# Shaping a nanobody against a DUF1828 domain-containing protein

The target was a DUF1828 domain-containing protein from Oscillatoriaceae, possibly a single domain of it.

Target sequence: MVKIITDQQKIKELAESLYWIRTKEPGRFWFQGKDVYFDVFFKVENEEIVWFEFTWQGNVVTWDKNDPVLKTGVTNELNCGDRLYPASKTVNFDSSPNQELLEFVEAVVKICSIEQPIFAKALQFFN

The binder was a 113-residue nanobody.

Starting sequence: DVQLVESGGGLVQPGGSLRLSCAASESINDDTMMAWYRQGPGEQRELVAVILPGNVTIYADSVKGRFTISRDNAKNMVYLLMSNLRPEDTAVYYCNRSPPAPWGQGTQVTVSS

Backbone model:
């Protein structure tokens, strides 16, 4: 498990490394970071975000409209030598939320919301 | 350097309508993400509406069903059609894009009887 970053300057650099990757599927948005294993995904239906997933170095935070509670967990992507399209990974959710991870992700999303409007809407999942 | 100029604000009665405009100095296209924000007295700037690639739109819960974001790429314009206005919609409205431009002066919307 990669240690959660708490240095605000490093968090800012991480947030600013995200950029939009064009996809063909309507309502699906992929942002990829400069670092390997850094991806953020949104699914938009009916003018609202219905699914959000933030993955970083094997850590994952998700939000789903059908179960509107932030969930934390880990992915298998660091244990797999094959980094393919994001749908190829699996997620093992924590039995209770990892609060340190949530705070880290919220900090990144807060900075991203300055640069990318869709993140401003996602910030609402954190309160 | 992109410049964004907001206009179309004014004084309106509750239940009324306004159409805000945002003129961009550089080309916008279907892949440009554009947004409207607002800032009430003593409050922080908050997101109102987003128009994303593919003309996918998202609204703040407080304005959904009443406001409509749209764009006219040929004119480099983004619009916010505001309907059924309420006193709590009173704010300075700003547009912006991704990647962000310097904030403009905004346009004041005041909803008062």
């Amino acid at each position: 498990m990669v240690k959660i970053i708490t240095d605000q300057q490093k968090i800012k650099e991480l947030a600013e490394s995200l950029y939009w990757i064009r996809t063909k599927e309507p309502g699906r948005f992929w942002f990829q970071g400069k670092d390997v294993y850094f991806d953020v995904f949104f699914k938009v239906e009916n003018e609202e975000i219905v699914w959000f997933e933030f993955t970083w170095q094997g850590n994952v935070v998700t939000w789903d409209k059908n179960d509107p509670v932030l969930k934390t967990g880990v992915t298998n992507e660091l244990n797999c030598g094959d980094r393919l399209y994001p749908a190829s990974k699996t997620v093992n959710f924590d039995s209770s939320p990892n609060q340190e991870l949530l705070e880290f992700v919220e900090a990144v999303v807060k900075i991203c919301s300055i640069e990318q409007p869709i993140f401003a809407k996602a910030l609402q999942f954190f309160n | 350097d992109v410049q964004l100029v907001e206009s179309g604000g004014g004084l309106v009665q509750p239940g009324g309508s306004l159409r805000l405009s945002c003129a961009a100095s550089e080309s916008i296209n279907d892949d440009t993400m554009m947004a409207w924000y607002r800032q009430g007295p003593g409050e922080q700037r908050e997101l109102v509406a987003v128009i994303l690639p593919g003309n996918v739109t998202i609204y703040a819960d407080s304005v959904k069903g009443r406001f409509t974001i749209s764009r006219d790429n040929a004119k480099n314009m983004v619009y916010l059609l505001m309907s059924n206005l309420r006193p709590e919609d009173t704010a300075v409205y700003y547009c912006n894009r991704s990647p962000p431009a310097p904030w403009g002066q905004g346009t004041q919307v005041t909803v008062s009887s």

Residues are numbered sequentially along each chain, without an antibody numbering scheme. The target site combined a largely helical stretch from S113 to Q124 with strand and loop residues, including aromatic W20 and F29 and charged R22, E47 and E48.

All structures and effects on binding described here were computed, not measured. Each mutant carried an edit to the binder and was compared with the parent sequence, the best design up to that point.

## 1. I58->L

Binder I58, in CDR2, packed against target V44, I118 and K121. Leucine was predicted to be neutral and was not kept. It retained target V44 and K121 but exchanged I118 for E47, E48 and I49, while binder Y37 gained a hydrogen bond to the target S113 backbone. The gains and loss may have balanced.

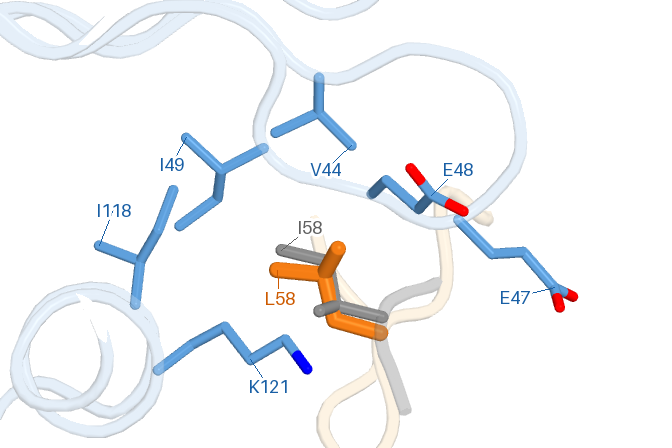
I58->L with target V44, E47, E48, I49, I118 and K121; close-ups show the old side chain in gray, the new in orange and the target in blue. Throughout, dashed lines are the polar contacts of just the one model drawn; some don't hold up in repeat predictions, and the text doesn't count them.

## 2. T57->Y

In CDR2, T57 formed a hydrogen bond with target E47. The mutant ranked about the same, so threonine stayed. Tyrosine packed on E47 instead, while binder K64 and S98 lost hydrogen bonds to the target backbone and like charges drew close. These costs may have offset the new packing.

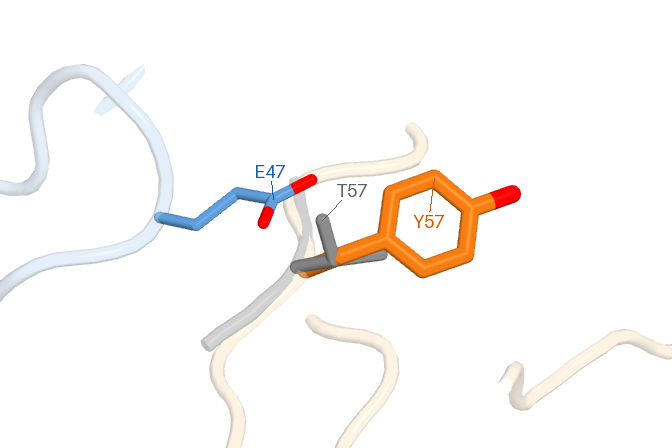
T57->Y beside target E47.

## 3. P100->A

P100 of CDR3 rested against target E115. Alanine was predicted to be strongly deleterious. No reliable pose emerged, but the proline ring may have supplied both a packing surface and loop rigidity.

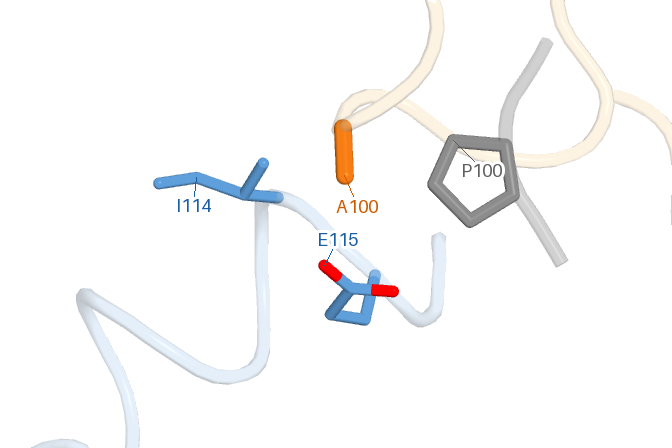
P100->A overlaid on the parent pose, with target I114 and E115.

## 4. P53->L

The CDR2 proline lay against target W20 and F29. With leucine, the design ranked far worse and could not be placed confidently. A longer side chain may have crowded the aromatic rings, or the loop may have needed proline's constraint.

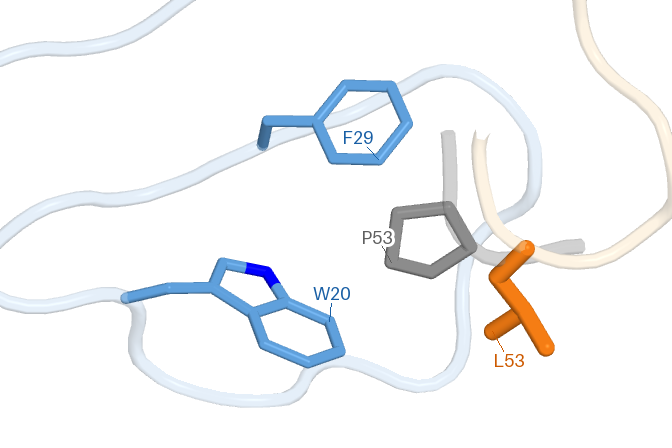
P53->L overlaid on the parent pose, with target W20 and F29.

## 5. A35->R

A35, in CDR1, touched target P117. Arginine ranked far worse, leaving the binding geometry uncertain. A long, charged side chain probably could not fit where a methyl group had met a nonpolar ring.

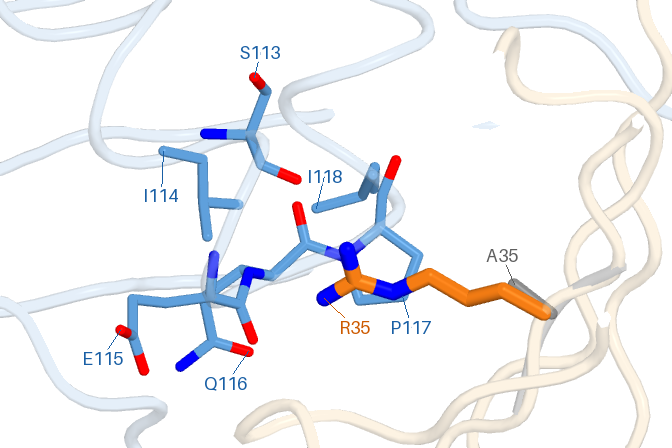
A35->R overlaid on the parent pose, with target S113 through I118.

## 6. L52->G

L52 of CDR2 packed on target F29 and I118. Glycine was predicted to be deleterious and gave no dependable pose. Removing the side chain presumably left this hydrophobic patch uncovered and loosened the loop.

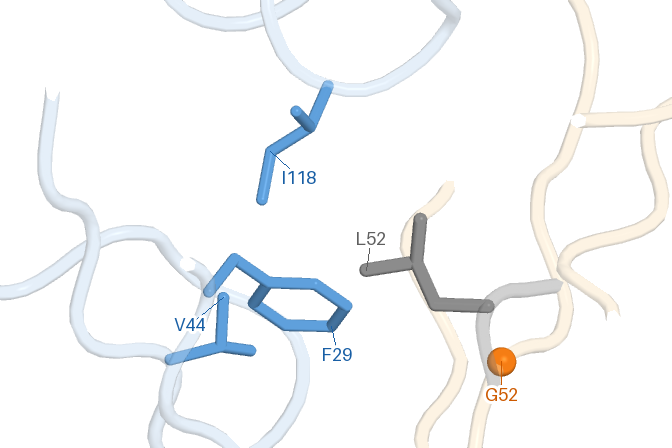
L52->G with target F29, V44 and I118.

## 7. N96->M

N96, in CDR3, had no consistent contact with the target. The edit was predicted to be beneficial, and the mutant became the parent sequence. Methionine packed against target E115 and P117. Its long, flexible, nonpolar side chain apparently reached surface that asparagine had left unused.

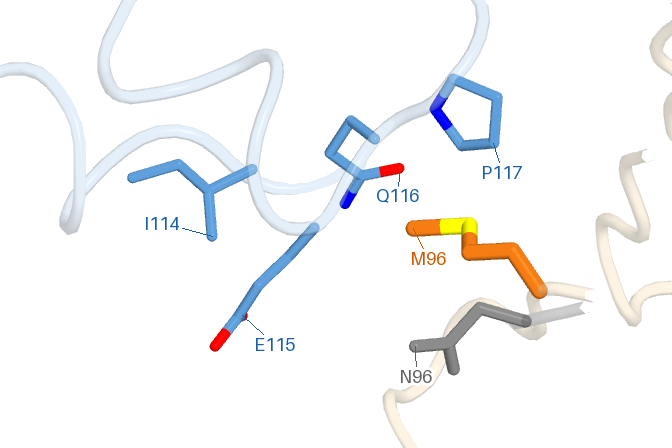
N96->M with target I114, E115, Q116 and P117.

## 8. D31->G

D31 of CDR1 packed on target W20 and formed a salt bridge with R22. This mutant ranked worse. Glycine only grazed those residues, and binder K64 lost its hydrogen bond to the target N46 backbone. Losing the charge pair and the packing plausibly accounted for the decline.

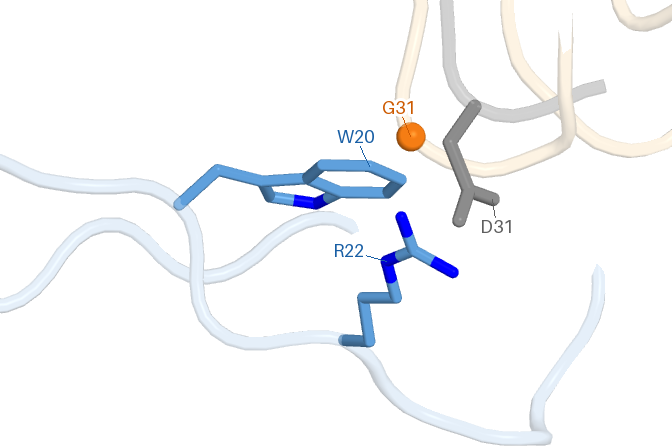
D31->G with target W20 and R22.

## 9. S98->R

In CDR3, S98 hydrogen-bonded to target Q116 and the E115 backbone. Arginine was predicted to be strongly deleterious, and no trustworthy pose was found. Although the nearby glutamate offered an opposite charge, the position probably suited a short polar group better than a bulky one.

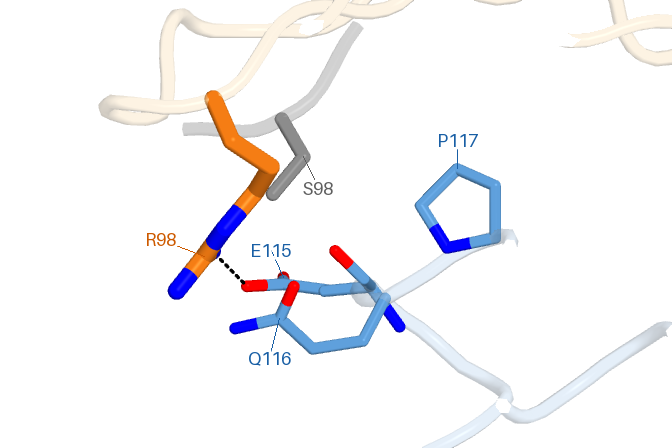
S98->R with target E115, Q116 and P117.

## 10. P53->A

Binder P53 still contacted target W20 and F29. Alanine ranked worse, keeping W20 but losing F29. Since both a larger and a smaller nonpolar residue had fallen short, proline's particular shape or stiffness seemed to matter.

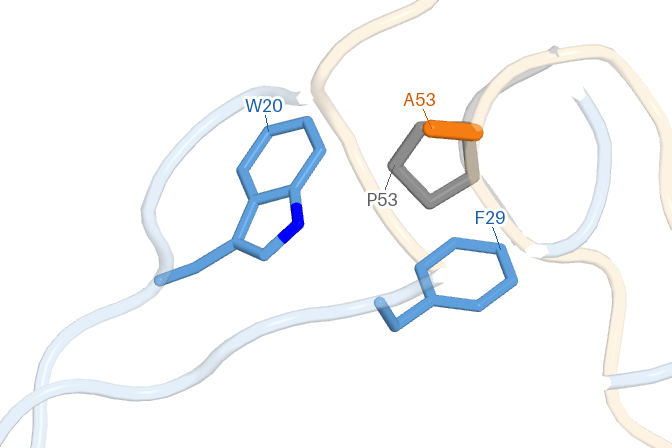
P53->A with target W20 and F29.

## 11. M96->I

The recently introduced M96 packed on target E115 and P117. Isoleucine was predicted to be deleterious, so methionine remained. The shorter, branched side chain touched only P117, suggesting that reach mattered as well as hydrophobicity. Elsewhere, binder Y37 gained contacts with target S113 and P117, while binder K64 lost its bond to target N46.

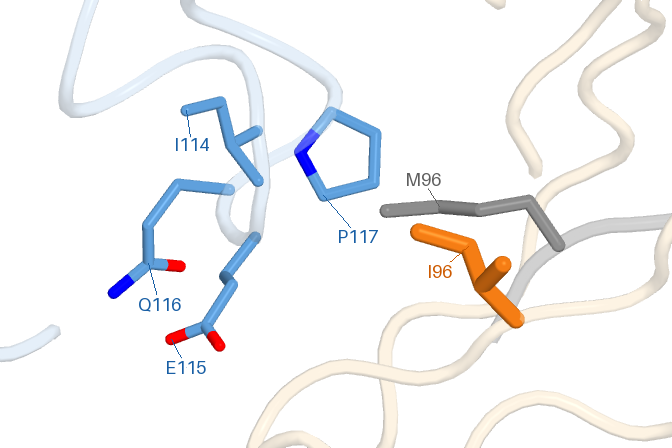
M96->I with target I114, E115, Q116 and P117.

## 12. S98->M

Binder S98 made hydrogen bonds to target Q116 and the E115 backbone. The methionine mutant ranked worse. Its side chain merely brushed target E115, Q116 and P117. Binder Y37 and L47 gained packing on P117, but binder M33, L52 and V56 each lost some. As with arginine, a long side chain seemed a poor substitute for serine's compact hydroxyl.

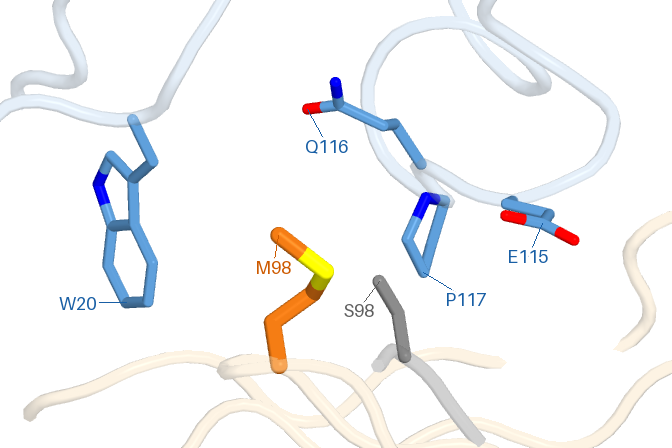
S98->M with target W20, E115, Q116 and P117.

## 13. L52->Y

Binder L52 covered target F29 and I118. Tyrosine ranked better and was carried forward alongside M96. It kept those contacts, reached target W20 and hydrogen-bonded to the I118 backbone. In keeping with the glycine result, the patch appeared to reward a large side chain, here with a polar tip.

Neighboring contacts shifted too. Binder Y37 and L47 packed on target P117, and Y37 bonded to the S113 backbone, while binder D31, M33 and P53 lost packing on target W20, F31 and F29, respectively.

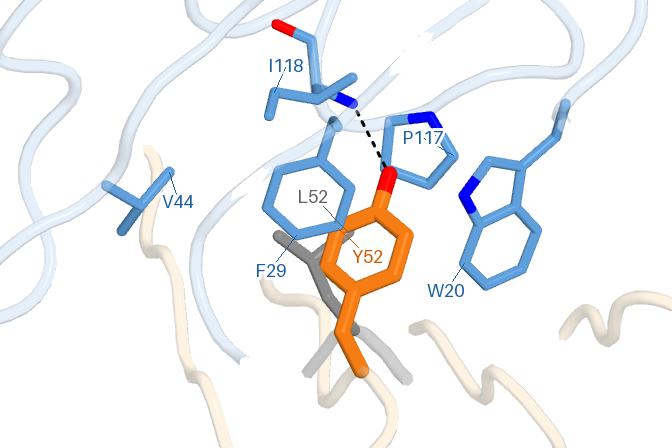
L52->Y with target W20, F29, V44, P117 and I118.

## 14. T57->Y

In the parent sequence now carrying M96 and Y52, T57 still hydrogen-bonded to target E47. This time tyrosine was predicted to be beneficial, and it was retained. It again packed on E47, but without the losses seen in mutant 2, and binder Y52 gained contact with target P117. Its value evidently depended on the earlier edits, though their separate roles were not resolved.

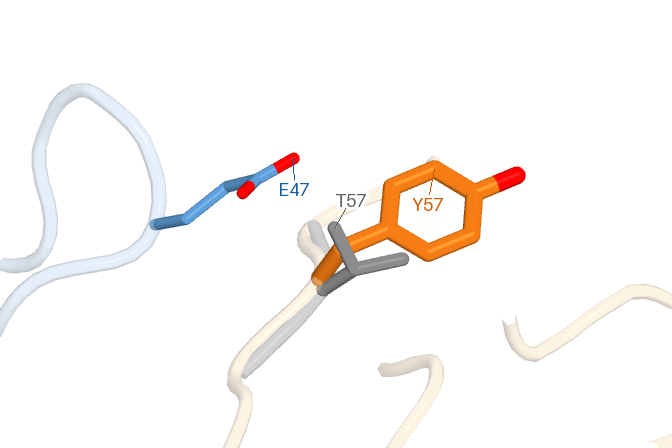
T57->Y beside target E47.

## 15. P53->E

By now, binder P53 packed only on target W20. Glutamate ranked far worse, with no confident placement on the target. It probably sacrificed the same shape and rigidity as the other replacements while also putting a charge against an aromatic surface.

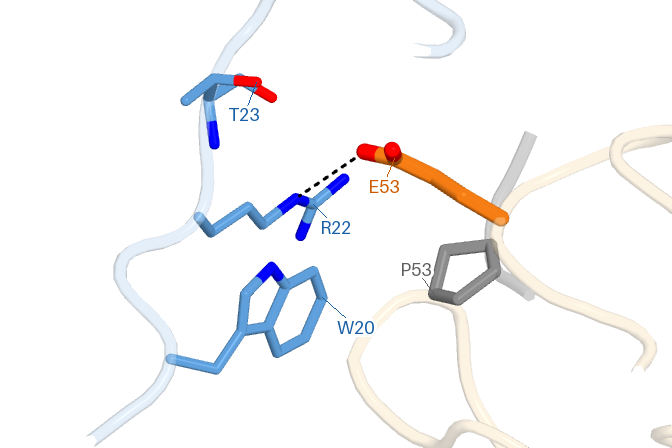
P53->E with target W20, R22 and T23.

## 16. M33->L

M33 of CDR1 spanned target W20 and P117. Leucine was predicted to be strongly deleterious. It held P117 but lost W20, perhaps for lack of reach. Binder D31 traded its backbone hydrogen bond to target R22 for a salt bridge, and binder Y52 bonded to target Q116. These changes did not fully explain so large a drop.

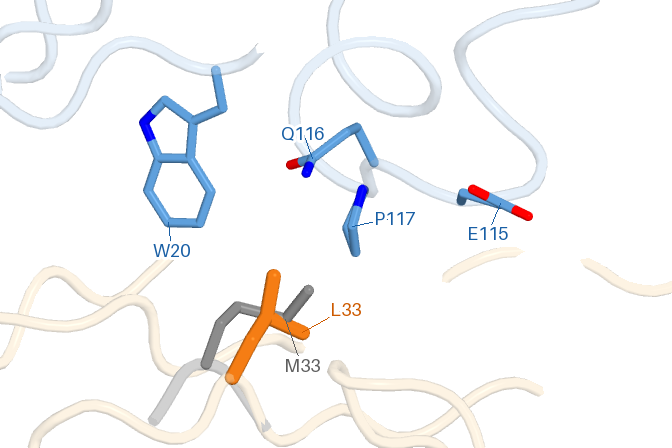
M33->L with target W20, E115, Q116 and P117.

## 17. V56->I

V56, in CDR2, lay against target P26, G27, F29 and V44. Isoleucine was predicted to be neutral, and valine was kept. The contacts were unchanged, suggesting that the extra carbon fitted but added little.

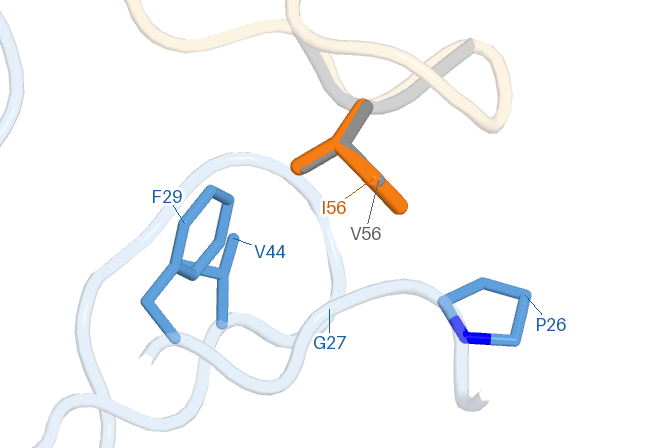
V56->I with target P26, G27, F29 and V44.

## The final design and what the target favors

The best design was mutant 14, carrying L52->Y/T57->Y/N96->M. It ranked far better than the starting nanobody, and its interface was predicted with confidence.

Final sequence: DVQLVESGGGLVQPGGSLRLSCAASESINDDTMMAWYRQGPGEQRELVAVIYPGNVYIYADSVKGRFTISRDNAKNMVYLLMSNLRPEDTAVYYCMRSPPAPWGQGTQVTVSS

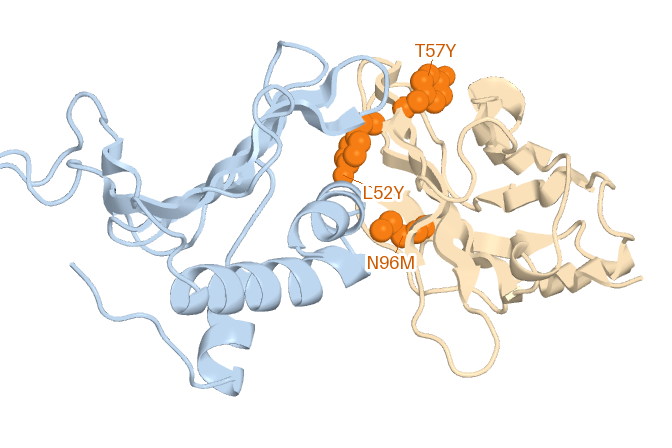
The final complex, with the target in pale blue, the binder in pale orange and the side chains that differ from the start as orange spheres.

The predictions favored close nonpolar coverage of target W20, F29, P117 and I118. At binder position 52, tyrosine served best, combining aromatic packing with a backbone hydrogen bond. Methionine was preferred to shorter, branched residues at binder positions 33 and 96, and proline to every alternative tried at 53. Binder Y37, L47 and V50 also packed on target P117, while positions 56 and 58 tolerated conservative aliphatic swaps.

Among the polar contacts, the models favored aspartate at binder position 31 near target R22, and tyrosine at 57 against target E47 once M96 and Y52 were present. Binder D61 and K64, neither of them edited, formed salt bridges with target K121 and E48, respectively.

The predictions argued against arginine at binder position 35, long side chains at 98, glycine at 31 or 52, and alanine in place of P100. A35, S98 and P100 made no steady contacts in the final model, but the earlier mutants favored leaving them in place.